# Side-chain replacements in a minibinder against a YqzG/YhdC family protein

The target, a YqzG/YhdC family protein from Bacillales: MFLCITATVMFLSISPSMQSTIQVTQAEEVPSYAKWGRLAVKTAIDKYPNAKLIDYEYQGSHRRKTSTVEKFKLWLKEDKKEFGLIVSIEYDIATEETMDIKITETKK

The starting 72-residue minibinder: NEEDEKLVEMVVQNLKQIVEEGMKEKEDKVEFLSYQARKLKKAAKKTKSKREKRMLKRMVEMLEEIIEEIEN

The target site comprised a loop (Glu28 to Pro31), a helical face (Tyr33, Ala34, Gly37, Arg38, Val41 and Ile45) and a strand (Lys52 to Glu57). The binder's first helix lay along the loop and helical face, while its second helix covered the strand.

All structures and changes in binding described here were computed from modelled interfaces, and none was measured. Each variant was compared with the baseline, the best design up to that point.

## Leu7→Met + Val11→Ile + Ala43→Leu

The calculation was indifferent to this combination. Binder Met7 traded target Gln26 for target Met10 and Val24, while Ile11 reached target Ile22 and Val24, and Leu43 met target Thr21. However, the binder shifted, and its Asn14 lost its hydrogen bond and packing with target Tyr33. Gains and losses may have cancelled, and the starting design remained the baseline.

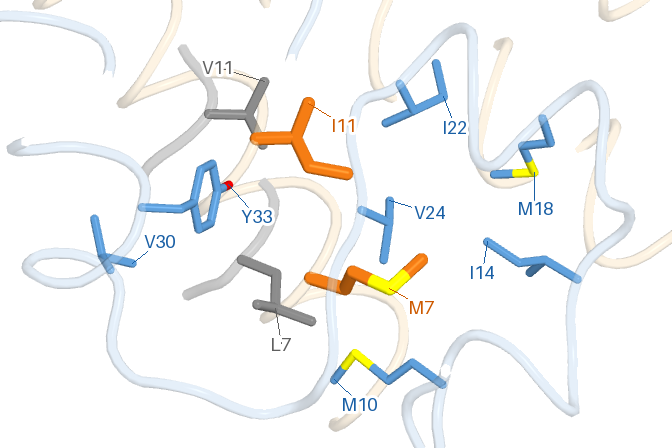
Leu7→Met + Val11→Ile near target Met10, Ile22 and Val24, with old side chains gray, new ones orange and target residues blue. Here and below, any dashes link polar atoms that lie close in one sampled model; some don't hold up in repeat predictions, and the text doesn't count them.

## Met10→Gln

This replacement was neither favored nor disfavored. Binder Met10, in the first helix, had rested against target Val30. The variant could not be placed reliably, leaving the polar glutamine's contacts unknown, and it was not kept.

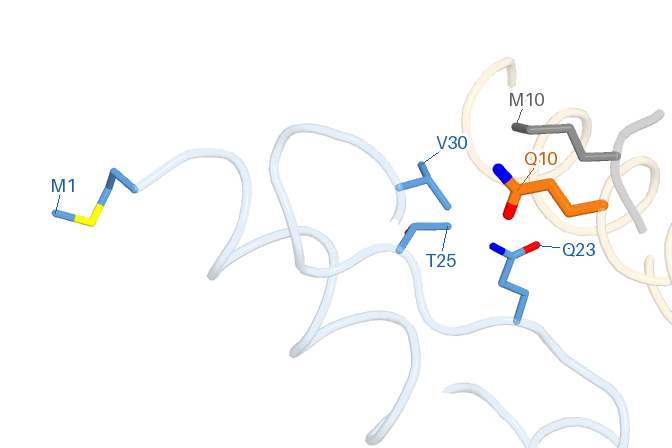
Met10→Gln with target Gln23, Thr25 and Val30.

## Asn14→His

The calculation strongly favored histidine at this first-helix position. Asparagine had engaged only target Tyr33, whereas His14 nestled among Pro31, Tyr33, Ala34 and Tyr56 and hydrogen-bonded to Tyr56. The binder also shifted, bringing its Met10 against target Glu29 and its Ile18 against target Arg38.

An imidazole ring offers both a flat packing surface and hydrogen-bonding nitrogens, which probably suited this cluster of nonpolar groups and tyrosine hydroxyls. The variant became the baseline.

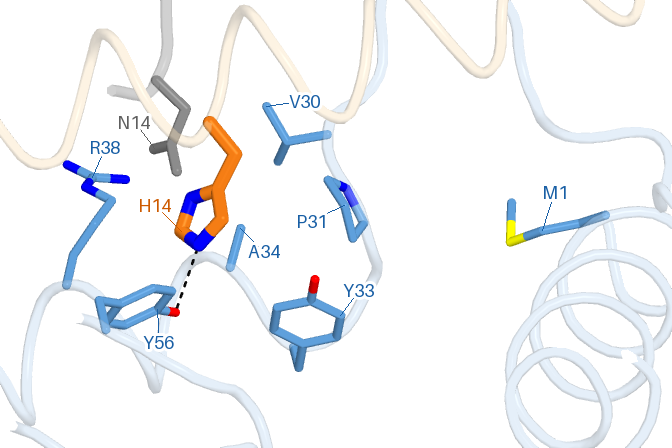
Asn14→His among target Pro31, Tyr33, Ala34 and Tyr56.

## Met10→Lys

Lysine here was disfavored. Methionine had lain along target Glu29, Val30 and Pro31. Lys10 kept the latter two and reached Ala27, but left Glu29 instead of forming a salt bridge with it. The binder moved and its His14 lost target Pro31, a possible source of the penalty. Met10 stayed.

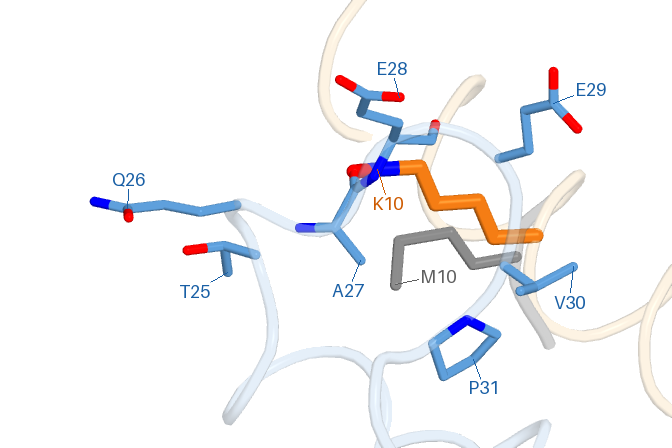
Met10→Lys beside target Ala27, Glu29, Val30 and Pro31.

## Val11→Lys

This replacement was favored and carried forward. Valine, in the first helix, had made no consistent target contact, and lysine only grazed target Pro31. The binder's position changed somewhat, but the contacts do not explain the gain.

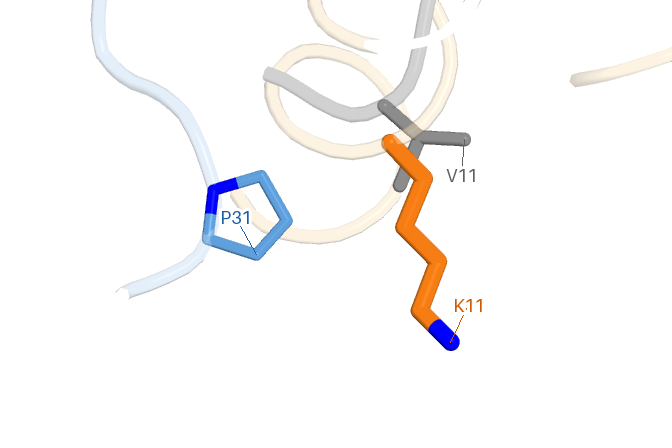
Val11→Lys near target Pro31.

## Leu15→Phe

Phenylalanine made no appreciable difference to the calculation. Both side chains merely brushed target Tyr56 from the first helix, so the larger ring apparently found nothing more to pack against. Leu15 was retained.

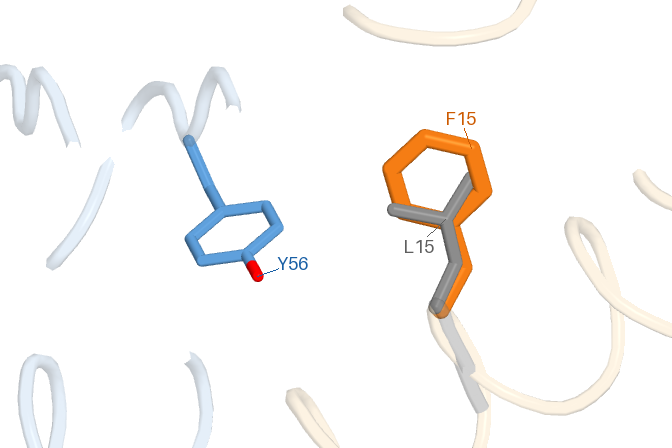
Leu15→Phe near target Tyr56.

## Ile18→Glu

Glutamate was heavily disfavored. Binder Ile18 had sat against target Arg38, Val41 and Tyr56, where the helical face meets the strand, and without it the model found no dependable binding arrangement. Burying a carboxylate against valine and tyrosine probably cost more than the nearby arginine could repay. Ile18 stayed.

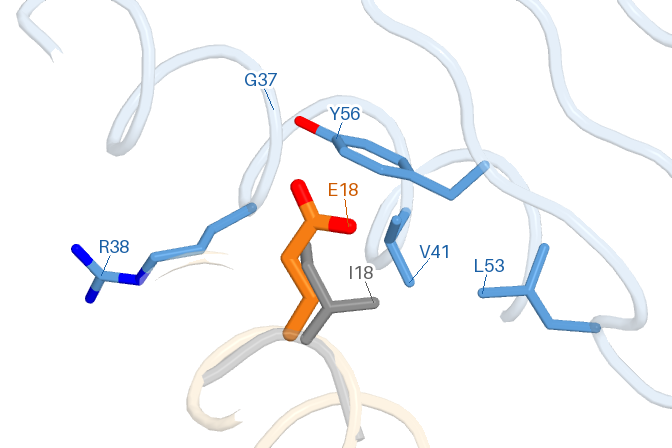
Ile18→Glu, overlaid on the baseline pose, with target Arg38, Val41 and Tyr56.

## Met10→Gln + Gln36→Met

The calculation strongly disfavored this pair, and it was dropped. In the baseline, binder Met10 covered target Glu29 to Pro31, and Gln36, in the second helix, hydrogen-bonded to target Asp55. The variant's placement was too uncertain to show what became of those interactions, and neither replacement can be blamed individually.

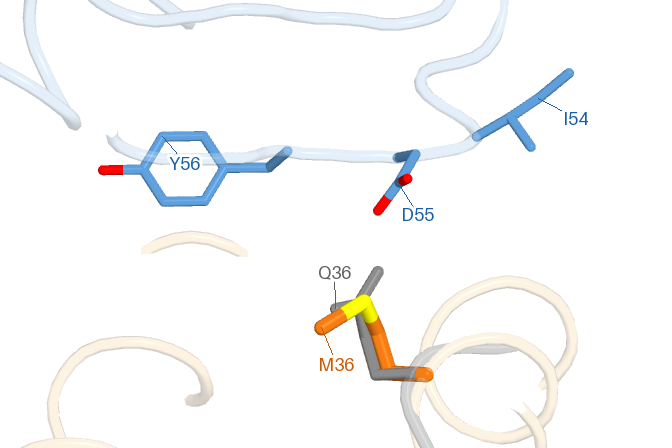
Gln36→Met, overlaid on the baseline pose, beside target Ile54, Asp55 and Tyr56.

## Gly22→Phe + Phe32→Ile

These replacements were also disfavored by a wide margin and discarded. Binder Gly22, in the first helix, had lightly touched target Val41 and Ile45, while Phe32, in the second, spanned the strand from Leu53 to Tyr56. No trustworthy arrangement emerged for the variant. A bulky ring at 22 may have crowded the target helix, isoleucine may have covered too little of the strand, or both.

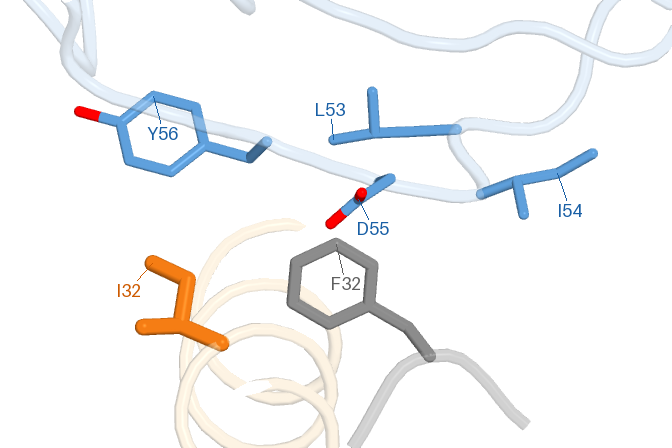
Phe32→Ile, overlaid on the baseline pose, against target Leu53 to Tyr56.

## Phe32→Trp

Tryptophan was strongly disfavored. Exchanging only the ring that covered target Leu53 to Tyr56 was enough to leave the binder without a well-defined position. The larger indole may not have fitted the space, suggesting that shape mattered as well as aromatic character. Phe32 remained.

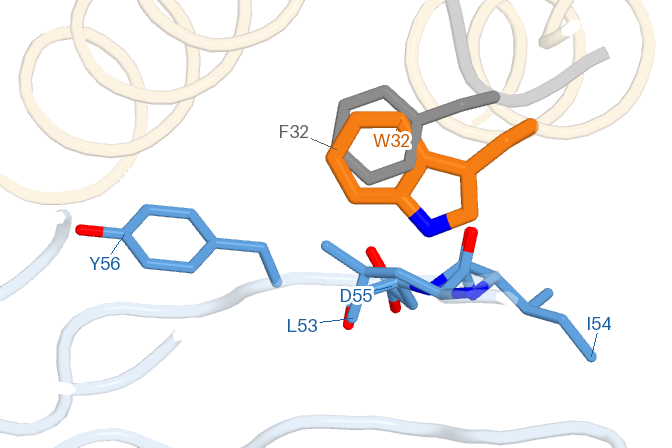
Phe32→Trp, overlaid on the baseline pose, against target Leu53 to Tyr56.

## Lys39→Tyr

The calculation came down heavily against tyrosine. From the second helix, Lys39 had lain against target Asp55 and formed a salt bridge with it, while Tyr39 made no lasting target contact. Losing the charge pair with nothing in return probably explains the result, and lysine was kept.

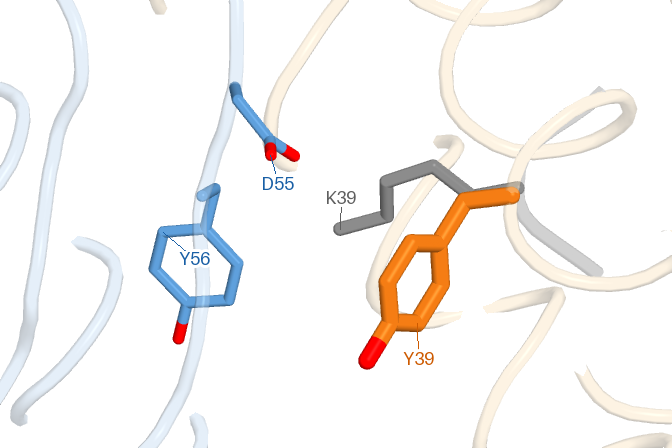
Lys39→Tyr near target Asp55 and Tyr56.

## Lys41→Arg

This conservative replacement left the calculated outcome about level. Neither side chain engaged the target from this second-helix position. The binder shifted and its Lys39 lost packing against target Asp55, with no evident cost. The baseline was unchanged.

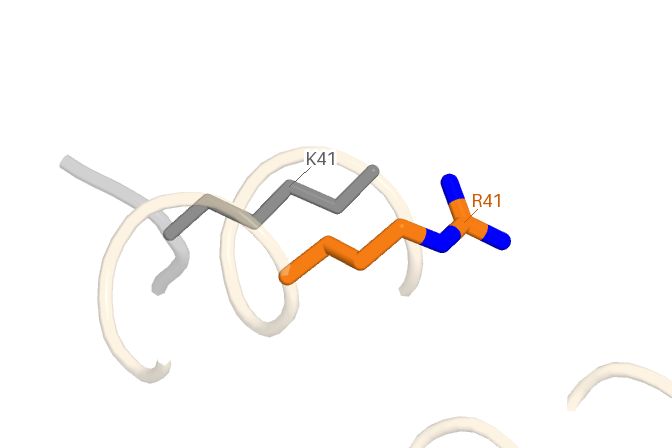
Lys41→Arg, with no target residue close enough to be drawn.

## Met10→Leu + Gln13→Lys + Phe32→Leu

Together these were strongly disfavored. Binder Leu10 kept target Pro31 but gave up Glu29 and Val30, and Lys13 lost the glutamine's contact with Val30. Leu32 still covered target Leu53 to Asp55 but fell short of Tyr56.

As the binder shifted, its Gln36 gained a hydrogen bond to the backbone of target Tyr56, and its Lys39 lost packing against target Asp55. Thinner coverage of both loop and strand was the likely problem, though the replacements' shares cannot be separated. None was kept.

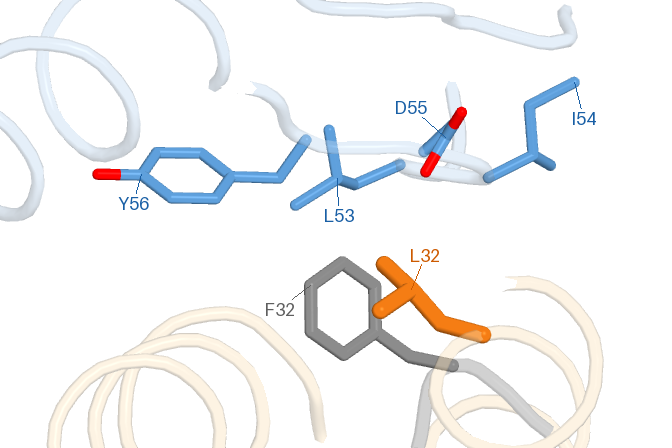
Phe32→Leu against target Leu53 to Tyr56.

## Tyr35→His + Gln36→Met

The calculation favored this second-helix pair, which entered the baseline. Tyrosine had simply leaned on target Asp55, whereas His35 both packed against it and hydrogen-bonded to it. Met36 gave up the glutamine's hydrogen bond and only skimmed Asp55 and Tyr56.

The hydrogen bond to Asp55 thus moved from binder position 36 to 35. Histidine may have made methionine affordable, which would fit the poor result when Gln36→Met appeared without it, but neither replacement was tested alone.

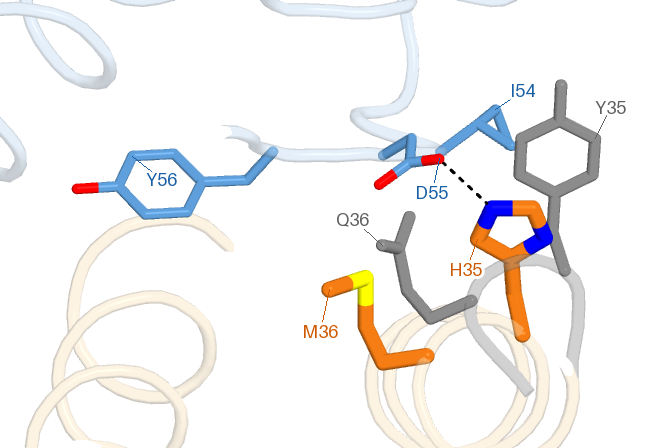
Tyr35→His + Gln36→Met beside target Ile54, Asp55 and Tyr56.

## Lys6→Arg + Met10→Gln + Leu40→His

This combination was favored and became the baseline. Binder Lys6 had made no steady contact, but Arg6 formed a salt bridge with target Glu29. Gln10 preserved methionine's packing along Glu29 to Pro31 and added a hydrogen bond to Glu29. Position 40 stayed clear of the target before and after, while binder His35 gained contact with target Ile54.

The polar interactions with Glu29 plausibly contributed, although no single replacement can take the credit. Met10→Gln had been neutral alone and part of a strongly disfavored pair, so its value may depend on the surrounding sequence.

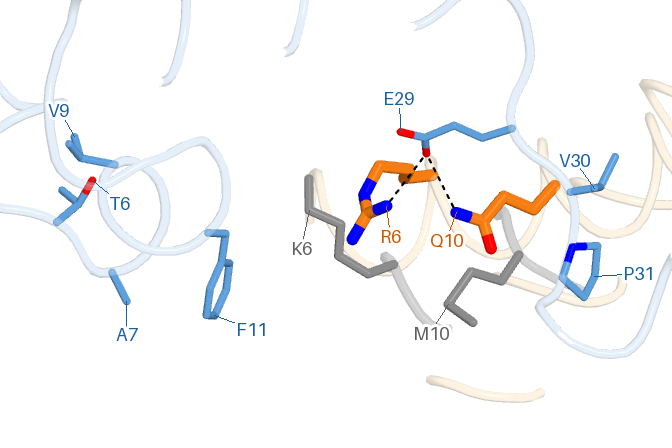
Lys6→Arg + Met10→Gln beside target Glu29, Val30 and Pro31.

## Gln13→Met

The calculation showed no real preference here. Methionine rested on target Val30, as glutamine had, but binder Arg6 and Gln10 lost their salt bridge and hydrogen bond to target Glu29. The level result cautions against treating those bonds as essential. Gln13 was retained.

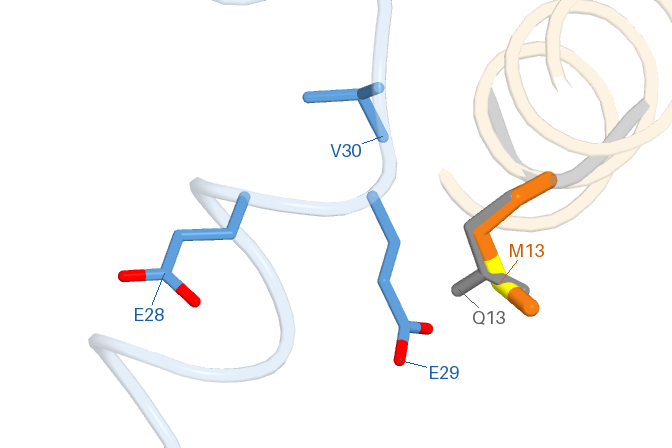
Gln13→Met near target Glu28, Glu29 and Val30.

## The resulting design

The best design overall carried Lys6→Arg + Met10→Gln + Val11→Lys + Asn14→His + Tyr35→His + Gln36→Met + Leu40→His. The calculation strongly favored it over the start, and its interface was predicted with confidence.

Its sequence: NEEDERLVEQKVQHLKQIVEEGMKEKEDKVEFLSHMARKHKKAAKKTKSKREKRMLKRMVEMLEEIIEEIEN

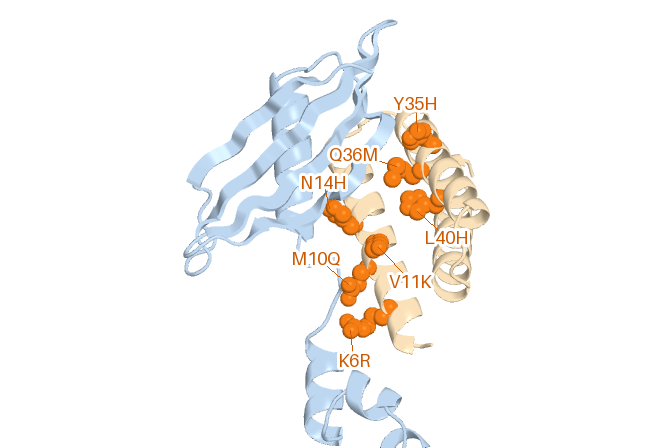
The final complex, with the target pale blue, the binder pale orange and side chains that differ from the start as orange spheres.

## What this target wants from a binder

At the center of the site, the predictions favor a ring that can both pack and hydrogen-bond: binder His14, set against target Val30, Pro31, Ala34 and Tyr56. They also favor nonpolar Ile18 against target Arg38, Val41 and Tyr56, and Phe32 across the strand from Leu53 to Tyr56.

Around this core, the predictions favor polar partners for the target's charges. Binder His35 hydrogen-bonded to Asp55, and Lys39 formed salt bridges with Asp55 and Glu57. Binder Glu21 and Asp28 paired with target Arg38 and Lys52, respectively, though neither was varied. At the loop, the favored design combined packing by Gln10 and Gln13 with polar contacts from Arg6 and Gln10 to target Glu29. Lysine was preferred to valine at binder position 11, for unclear reasons.

The predictions argue against glutamate at binder position 18, tryptophan at 32, tyrosine at 39 and lysine at 10. Smaller aliphatic side chains at 32 also look risky, although they appeared only alongside other replacements. Extra hydrophobic bulk at the margins of the interface brought no predicted gain on its own at position 15, or in combination at 7, 11 and 43.